The target was a type 11 methyltransferase from Pseudomonadota, or possibly one domain of it: METESSSTPYQDFARVQMLPFVPQQARRVLDVGCHMGGFGRALKARGQTEVWGVEPNPDTASVAARSLDRVLTGLFSAELALPDHYFDAVVFNDVLEHMPDPWAALKLAAGKLAPQGSIVASIPNLRHIDNLLHIVRDRDFNYEATGIRDRTHLRFYTRKSLPRLFEESGLEILALEGINEDWWTPSLPRRLAFRVFKSFLADTRHIQYAVVARPISGA

The starting design was a 90-residue helical minibinder: MKEKEEKLKEKIIKALYKKIEELSKEGKNKEIEQDLTIVLLFLMIAETPEQSVVVFKFVKFFIKEYGIKDVDLEEIEEMIKLLEEEIKNQ

In silico complex, binder last:
């Protein structure tokens, strides 16, 4: 009697929660790992936005192409025919953790940004309370088919390690915020205990972090 | 006092892991397992007497609520009193 396993963060609320991090005035946006184009459709619904996508699965990419301005099938790489200095935002919604070399991906994305452009990313939070409790309870790290310990994840990040990733990639962070708070509601005593241990627990409430970053001048 | 507190924490942690193992084998009480695991985490990270008082009060509550038998409630109550006196004298 299996209930549905927890979805990946972007399948739940990550896409809606990420819209505010893309500037309202952005006119050209690249959605890396665009899947069927859902995020791009949401961007276009709020205004006149040219949205490109990159998606490795050709069937999924062809669906996205019905609603996005352009979709390139393949992995995000220098081999794709993407214009330099063109996009007001390059978006990585739950994509960087699947990449063997996210540093290279971020450097490449920086070259595609128009002046004043930004990189916008959502990334799973290794310190989310469910993962911490798994480690405490089981003293183990058991890979799963979905979620934070998804066996397809190659990179794991925390609120502390995300600035290091972006800085090492020549970027400075403009925003770093938790998104998609887990909705299990602890008992009143547990809520009071979370207040007492706030310093330790502050970065464990959200399943993902949203990052907005820009190239460091002279990088 | 620190030695007494640490020995009591060790006893409580052992009892909590035992109870969690029992509940896990039954497969029915996932919310209780989460509550007890949260208390384990707090026992491990508490640093101040104020934090310890909160944690020991949670332990007392859960021992009563879930019938955990390997821990002496009077010992916990005595530790809470000692810690509250320490806080008062700071």
């Amino acid at each position: 009697m299996e209930t549905e396993s927890s979805s990946t963060p972007y399948q739940d609320f990550a896409r809606v929660q990420m819209l505010p991090f893309v500037p309202q005035q952005a006119r050209r946006v690249l959605d890396v790992g665009c899947h069927m184009g859902g995020f791009g459709r949401a961007l276009k619904a709020r205004g006149q936005t040219e949205v490109w996508g990159v998606e490795p699965n050709p069937d999924t990419a062809s669906v996205a192409a019905r609603s996005l301005d352009r979709v390139l099938t393949g992995l995000f790489s220098a081999e794709l025919a993407l214009p330099d200095h063109y996009f007001d935002a390059v978006v990585f919604n739950d994509v960087l953790e699947h990449m063997p070399d996210p540093w290279a991906a971020l450097k490449l994305a920086a070259g595609k940004l128009a002046p004043q452009g930004s990189i916008v990313a959502s990334i799973p939070n290794l310190r989310h309370i469910d993962n911490l409790l798994h480690i405490v309870r089981d003293r183990d790290f058991n890979y799963e088919a979905t979620g934070i310990r998804d066996r397809t994840h190659l990179r794991f990040y925390t609120r502390k390690s995300l600035p290091r990733l972006f800085e090492e990639s020549g970027l400075e962070i403009l925003a770093l915020e938790g998104i998609n708070e887990d909705w299990w509601t602890p008992s009143l005593p547990r809520r009071l205990a979370f207040r007492v241990f706030k310093s330790f627990l502050a970065d464990t409430r959200h399943i993902q972090y949203a990052v907005v970053a820009r190239p460091i001048s002279g990088a | 006092m620190k030695e007494k507190e640490e020995k009591l924490k060790e006893k409580i942690i052992k009892a909590l892991y035992k109870k969690i193992e029992e509940l896990s084998k039954e497969g029915k009480n996932k919310e209780i397992e989460q509550d007890l695991t949260i208390v384990l985490l707090f026992l491990m990270i508490a640093e101040t007497p104020e934090q310890s008082v909160v944690v020991f009060k949670f332990v007392k509550f859960f021992i009563k609520e879930y019938g955990i038998k390997d821990v002496d409630l009077e010992e916990i109550e005595e530790m809470i009193k000692l810690l509250e006196e320490e806080i008062k004298n700071q």

The site comprised two mainly helical stretches of the target. One presented Leu133 and Val136 beside the charged Asp130, Arg137 and Arg139. The other ran from Pro189 and Arg190 into a hydrophobic patch of Leu192, Ala193, Val196, Phe197, Phe200 and Leu201. Throughout, residues numbered above 90 belong to the target and the rest to the binder. All structures were computed, and every effect on binding is a prediction, not a measurement.

The first design changed binder aspartate 35 to phenylalanine and isoleucine 45 to leucine. Asp35 had formed a salt bridge with target Arg190, and Ile45 had rested against Phe197 and Phe200. The variant was a far poorer predicted binder and was dropped. It could not be placed reliably on the target. Loss of the charge pair was a plausible cause, but neither replacement was tested alone.

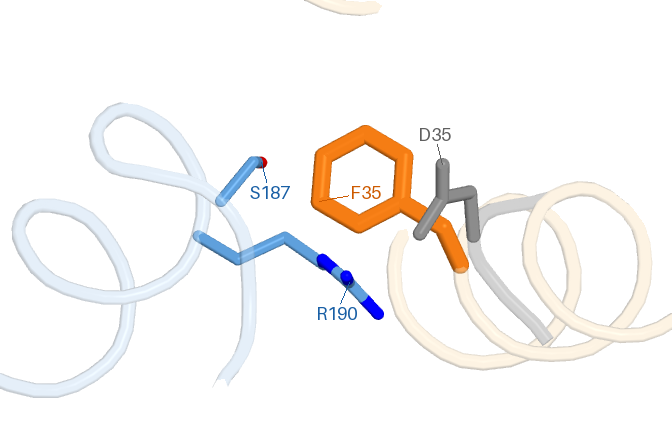
Aspartate 35 to phenylalanine, overlaid on the earlier pose, with the old side chain gray, the new one orange and target Ser187 and Arg190 blue. Here and below, any dashes link polar atoms that lie close in one sampled model; a bond that most other predictions lack is treated as absent in the text.

The second design changed leucine 40 to isoleucine, phenylalanine 42 to leucine and phenylalanine 58 to methionine. Leu40 had touched target Val136; Phe42, Ala193, Phe194, Phe197 and Leu201; and Phe58, Pro189 and Ala193. The modelled interface improved, making this the running best. Ile40 kept Val136, Leu42 kept Ala193 and Phe197, and Met58 met Pro189 and Leu192. Slimmer hydrophobic side chains may have let the helices settle together more easily, although their separate contributions were unresolved.

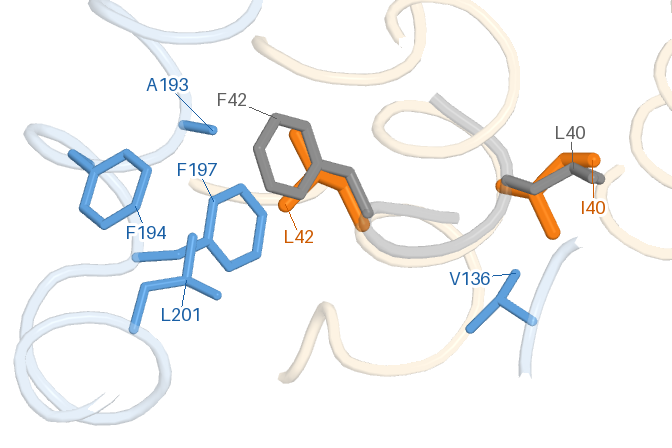
Phenylalanine 42 to leucine and leucine 40 to isoleucine, with target Val136, Ala193, Phe194, Phe197 and Leu201.

Next came valine 54 to phenylalanine and isoleucine 45 to valine. Val54 had reached only target Val196, while Ile45 lay against Phe197 and Phe200. This was a better predicted binder, and both replacements were carried forward. Val45 retained both partners, and Phe54 spread across Leu192, Ala193, Val196 and Phe197. The pair probably fitted the hydrophobic patch better, with the ring covering surface that valine could not reach.

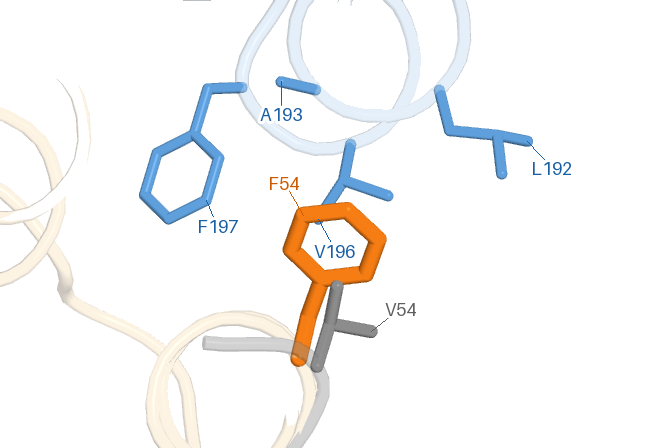
Valine 54 to phenylalanine, with target Leu192, Ala193, Val196 and Phe197.

Serine 24 to glutamine and glutamate 33 to isoleucine altered two partners of target Arg137, which had made a hydrogen bond and a salt bridge, respectively. Predicted binding was essentially unchanged, so the running best stood. Gln24 hydrogen-bonded to Asp138 instead, and Ile33 lay against Arg137. Either the new contacts compensated or the original polar ones contributed little.

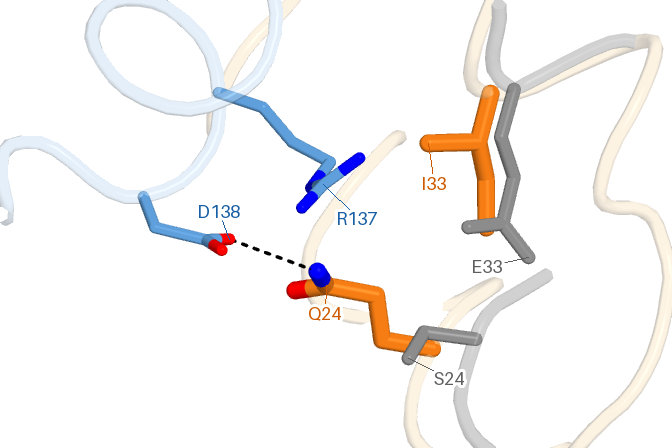
Serine 24 to glutamine and glutamate 33 to isoleucine, with target Arg137 and Asp138.

The fifth design combined aspartate 35 to glutamate with leucine 41 to alanine. Asp35 had paired with target Arg190, and Leu41 had spanned Val136 and Phe200. The modelled interface deteriorated sharply, and neither change was kept. Glu35 preserved the salt bridge, but Ala41 reached only Val136. Losing a hydrophobic link between the two target stretches was the likelier cause, though the longer acid may also have mattered.

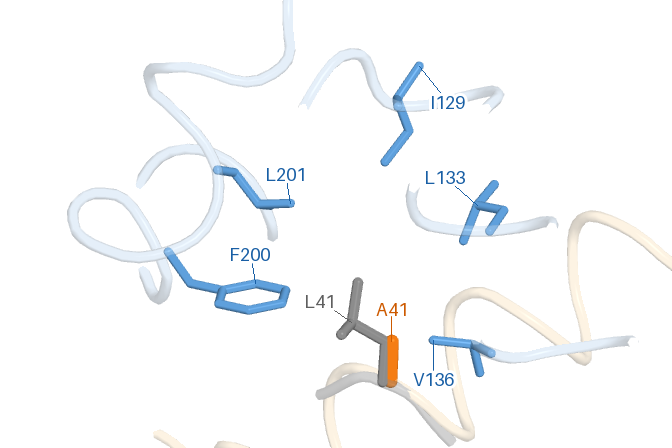
Leucine 41 to alanine, with target Ile129, Leu133, Val136, Phe200 and Leu201.

Isoleucine 38 to leucine was then paired with phenylalanine 62 to tyrosine. Ile38 had contacted target Leu133 and Trp183, whereas Phe62 had no consistent partner. By the model, this design was more likely to bind, and it became the running best. Leu38 only grazed Ile129, Leu133, Arg190 and Ala193, and Tyr62 brushed Pro189. Elsewhere, binder Glu31 gained a backbone hydrogen bond to Arg190, and Met58 regained Pro189. These small shifts did not clearly explain the gain.

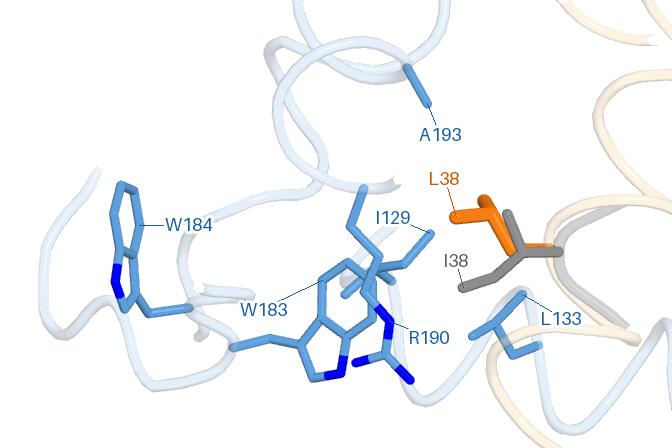
Isoleucine 38 to leucine, with target Ile129, Leu133, Trp183, Trp184, Arg190 and Ala193.

The seventh design changed tyrosine 17 to leucine and glutamate 31 to threonine. Tyr17 had hydrogen-bonded to the backbone of target Val136 and lain against Arg137 and Arg139, while Glu31 had made its backbone bond to Arg190. The pair was expected to hurt greatly and was rejected. Thr31 kept that bond, but Leu17 made no lasting contact, and binder Ile40 and Leu41 lost Val136. This suggested that tyrosine's ring and hydroxyl had anchored that side of the site.

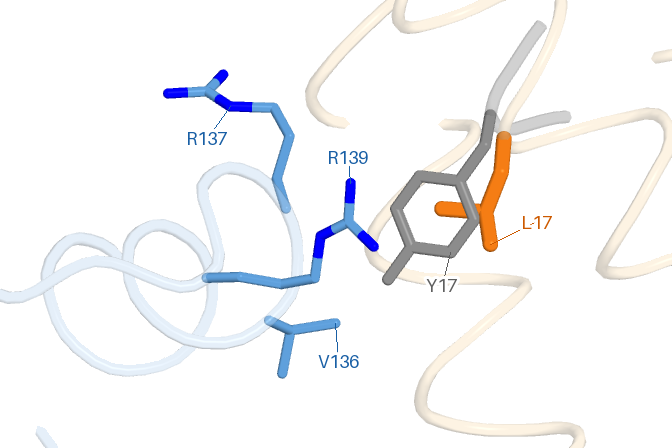
Tyrosine 17 to leucine, with target Val136, Arg137 and Arg139.

Leucine 42 to arginine and tyrosine 62 to phenylalanine followed. Leu42 had sat against target Phe197, and Tyr62 had lightly touched Pro189. The result was a much poorer predicted binder, leaving the running best in place. No dependable binding arrangement emerged. Placing a charge against the hydrophobic patch was probably costly, although the reversal at position 62 could have contributed.

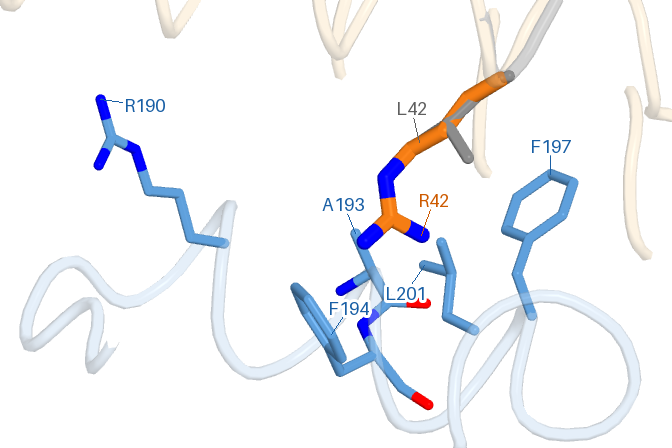
Leucine 42 to arginine, overlaid on the earlier pose, with target Arg190, Ala193, Phe194, Phe197 and Leu201.

The ninth design changed glutamate 33 to aspartate, phenylalanine 54 to isoleucine and phenylalanine 61 to tyrosine. Glu33 had paired with target Arg137, Phe54 had covered much of the hydrophobic patch, and Phe61 had touched Pro189. The modelled interface deteriorated, and the design was set aside. Asp33 kept the salt bridge, but Ile54 lost Ala193 and Phe197, and Tyr61 had no stable contact. Reduced nonpolar coverage was the likely reason.

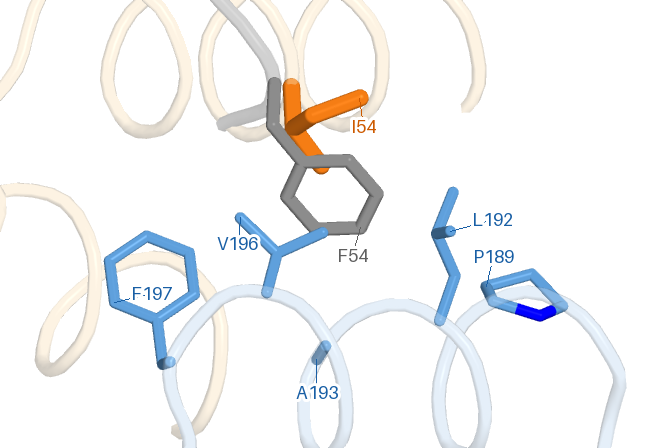
Phenylalanine 54 to isoleucine, with target Pro189, Leu192, Ala193, Val196 and Phe197.

In the tenth design, leucine 42 to serine accompanied leucine 82 to glutamate. Leu42 had contacted target Phe197, while Leu82, in the binder's fourth helix, had no regular target contact. These replacements were expected to hurt and were not retained. Ser42 still touched Phe197, and Glu82 remained off the interface. Small, polar serine probably covered the ring less well, though Glu82 might have disturbed the binder's own fold.

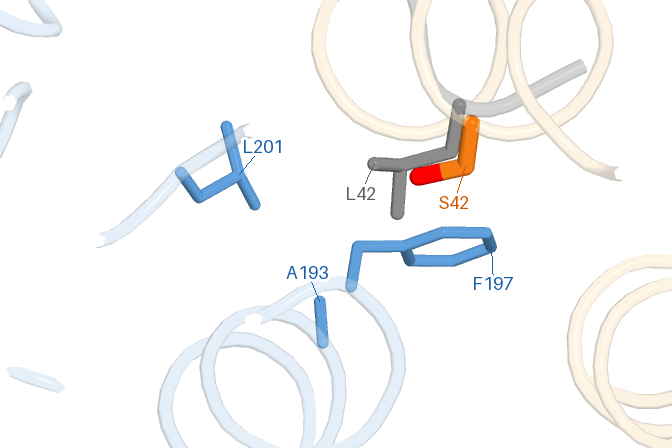
Leucine 42 to serine, with target Ala193, Phe197 and Leu201.

Leucine 42 to serine was also tried with valine 45 to glycine. Both original residues had touched target Phe197, and Val45 had also met Phe200. By the model, binding became far less likely, so the running best stayed. The variant had no reliable placement. Glycine would remove further hydrophobic surface and might also destabilize the binder's second helix.

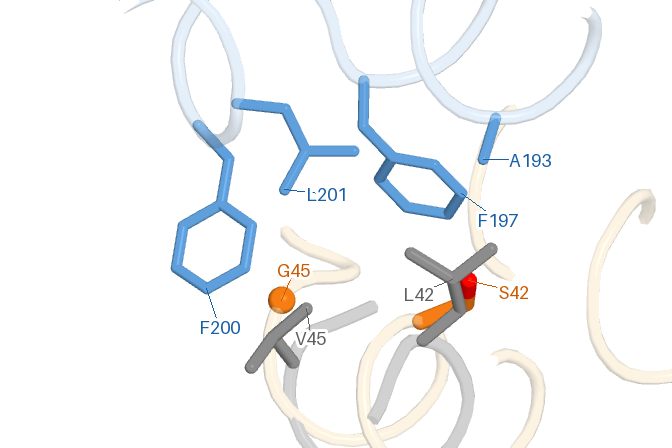
Leucine 42 to serine and valine 45 to glycine, with target Ala193, Phe197, Phe200 and Leu201.

The twelfth design changed glutamate 31 to alanine, valine 45 to lysine and phenylalanine 61 to glutamine. Glu31 had bonded to target Arg190, Val45 had touched Phe197 and Phe200, and Phe61 had met Pro189. It was a poorer predicted binder and was discarded. Ala31 preserved the backbone bond, Lys45 still lay against both rings, and Gln61 only skimmed Pro189. The two polar replacements probably suited these nonpolar surfaces less well.

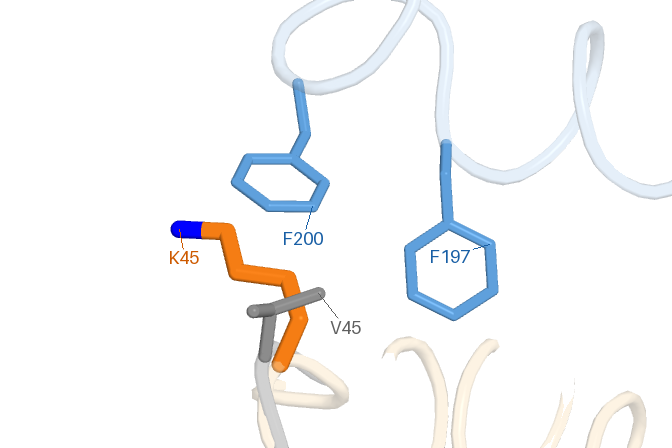
Valine 45 to lysine, with target Phe197 and Phe200.

Valine 45 to phenylalanine was combined with tyrosine 62 to histidine. Val45 had contacted target Phe197 and Phe200, and Tyr62 had grazed Pro189. The modelled interface deteriorated relative to the running best, which was retained. Phe45 touched only Phe200, His62 had no persistent partner, and binder Glu31 lost its backbone bond. The ring may have been too bulky at position 45, but its effect was not isolated.

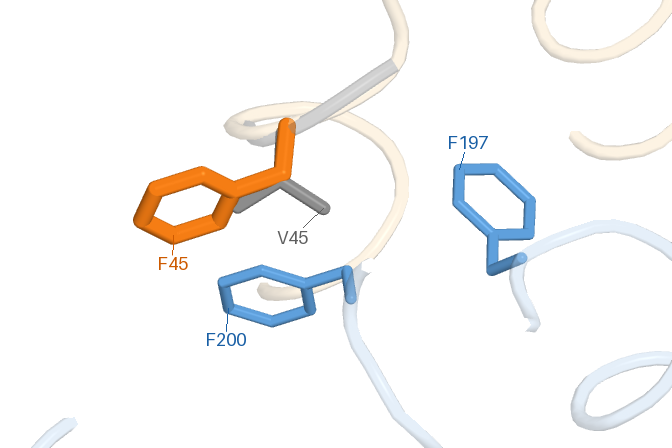
Valine 45 to phenylalanine, with target Phe197 and Phe200.

Another design changed glutamine 34 to arginine and threonine 37 to tyrosine. Gln34 had brushed target Asp130, Leu133, Trp183 and Arg190, while Thr37 had nestled against Leu133, Val136 and Arg137. This far poorer predicted binder was not kept. Arg34 nevertheless gained a salt bridge with Asp130 and contact with Trp184, and Tyr37 retained threonine's partners. The contacts did not explain the loss, though crowding by the larger side chains was possible.

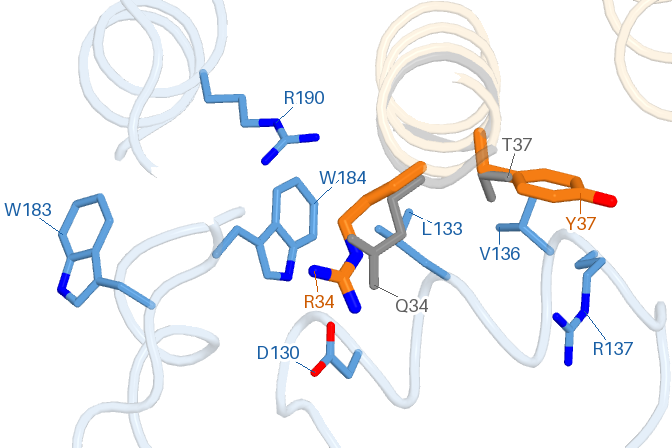
Threonine 37 to tyrosine and glutamine 34 to arginine, with target Asp130, Leu133, Val136, Arg137 and Trp184.

Serine 24 to threonine and glutamate 33 to aspartate revisited the hydrogen bond and salt bridge to target Arg137. The modelled interface fared about the same, and the running best was unchanged. Thr24 and Asp33 preserved both interactions, consistent with a tolerant part of the interface.

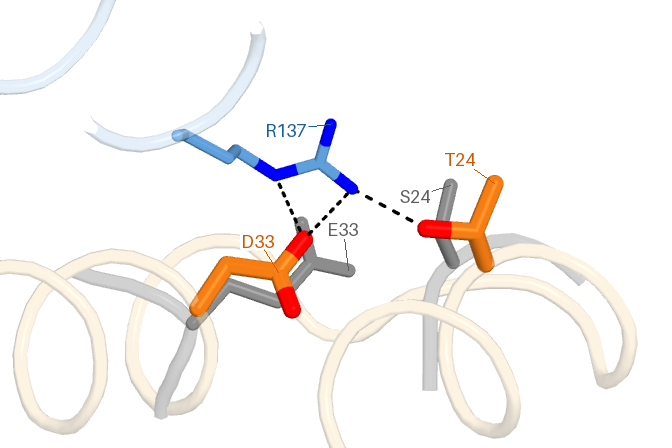
Glutamate 33 to aspartate and serine 24 to threonine, with target Arg137.

The overall best was the sixth design, a far better predicted binder than the start. It carried Leu38, Ile40, Leu42, Val45, Phe54, Met58 and Tyr62: MKEKEEKLKEKIIKALYKKIEELSKEGKNKEIEQDLTLVILLLMVAETPEQSVFVFKMVKFYIKEYGIKDVDLEEIEEMIKLLEEEIKNQ

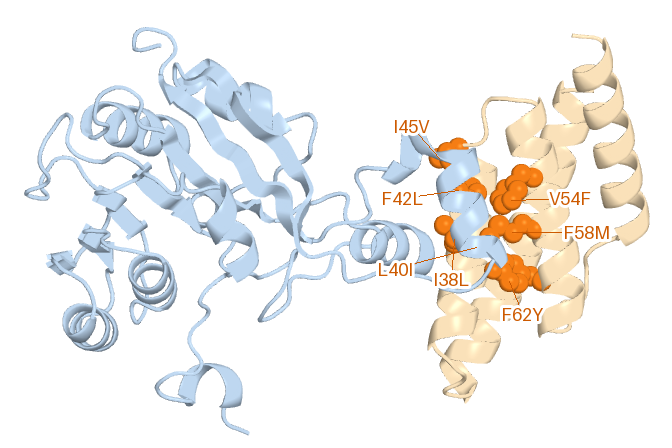
The final complex, with the target pale blue, the binder pale orange and side chains differing from the start as orange spheres.

Because replacements were always grouped, preferences at single positions remained inferences. The predictions favored a hydrophobic binder face, with aliphatic Leu42 and Val45 against target Phe197, Leu41 linking Val136 to Phe200, aromatic Phe54 across the patch, and Met58 and Phe61 at Pro189. Around it they favored Tyr17 bonded to the Val136 backbone and Asp35 paired with Arg190, while positions 24 and 33 tolerated change near Arg137. They disfavored designs with charged or very small residues at 42 and 45, shortened side chains at 17, 41 or 54, a more polar residue at 61, or added bulk at 34, 37 and 45.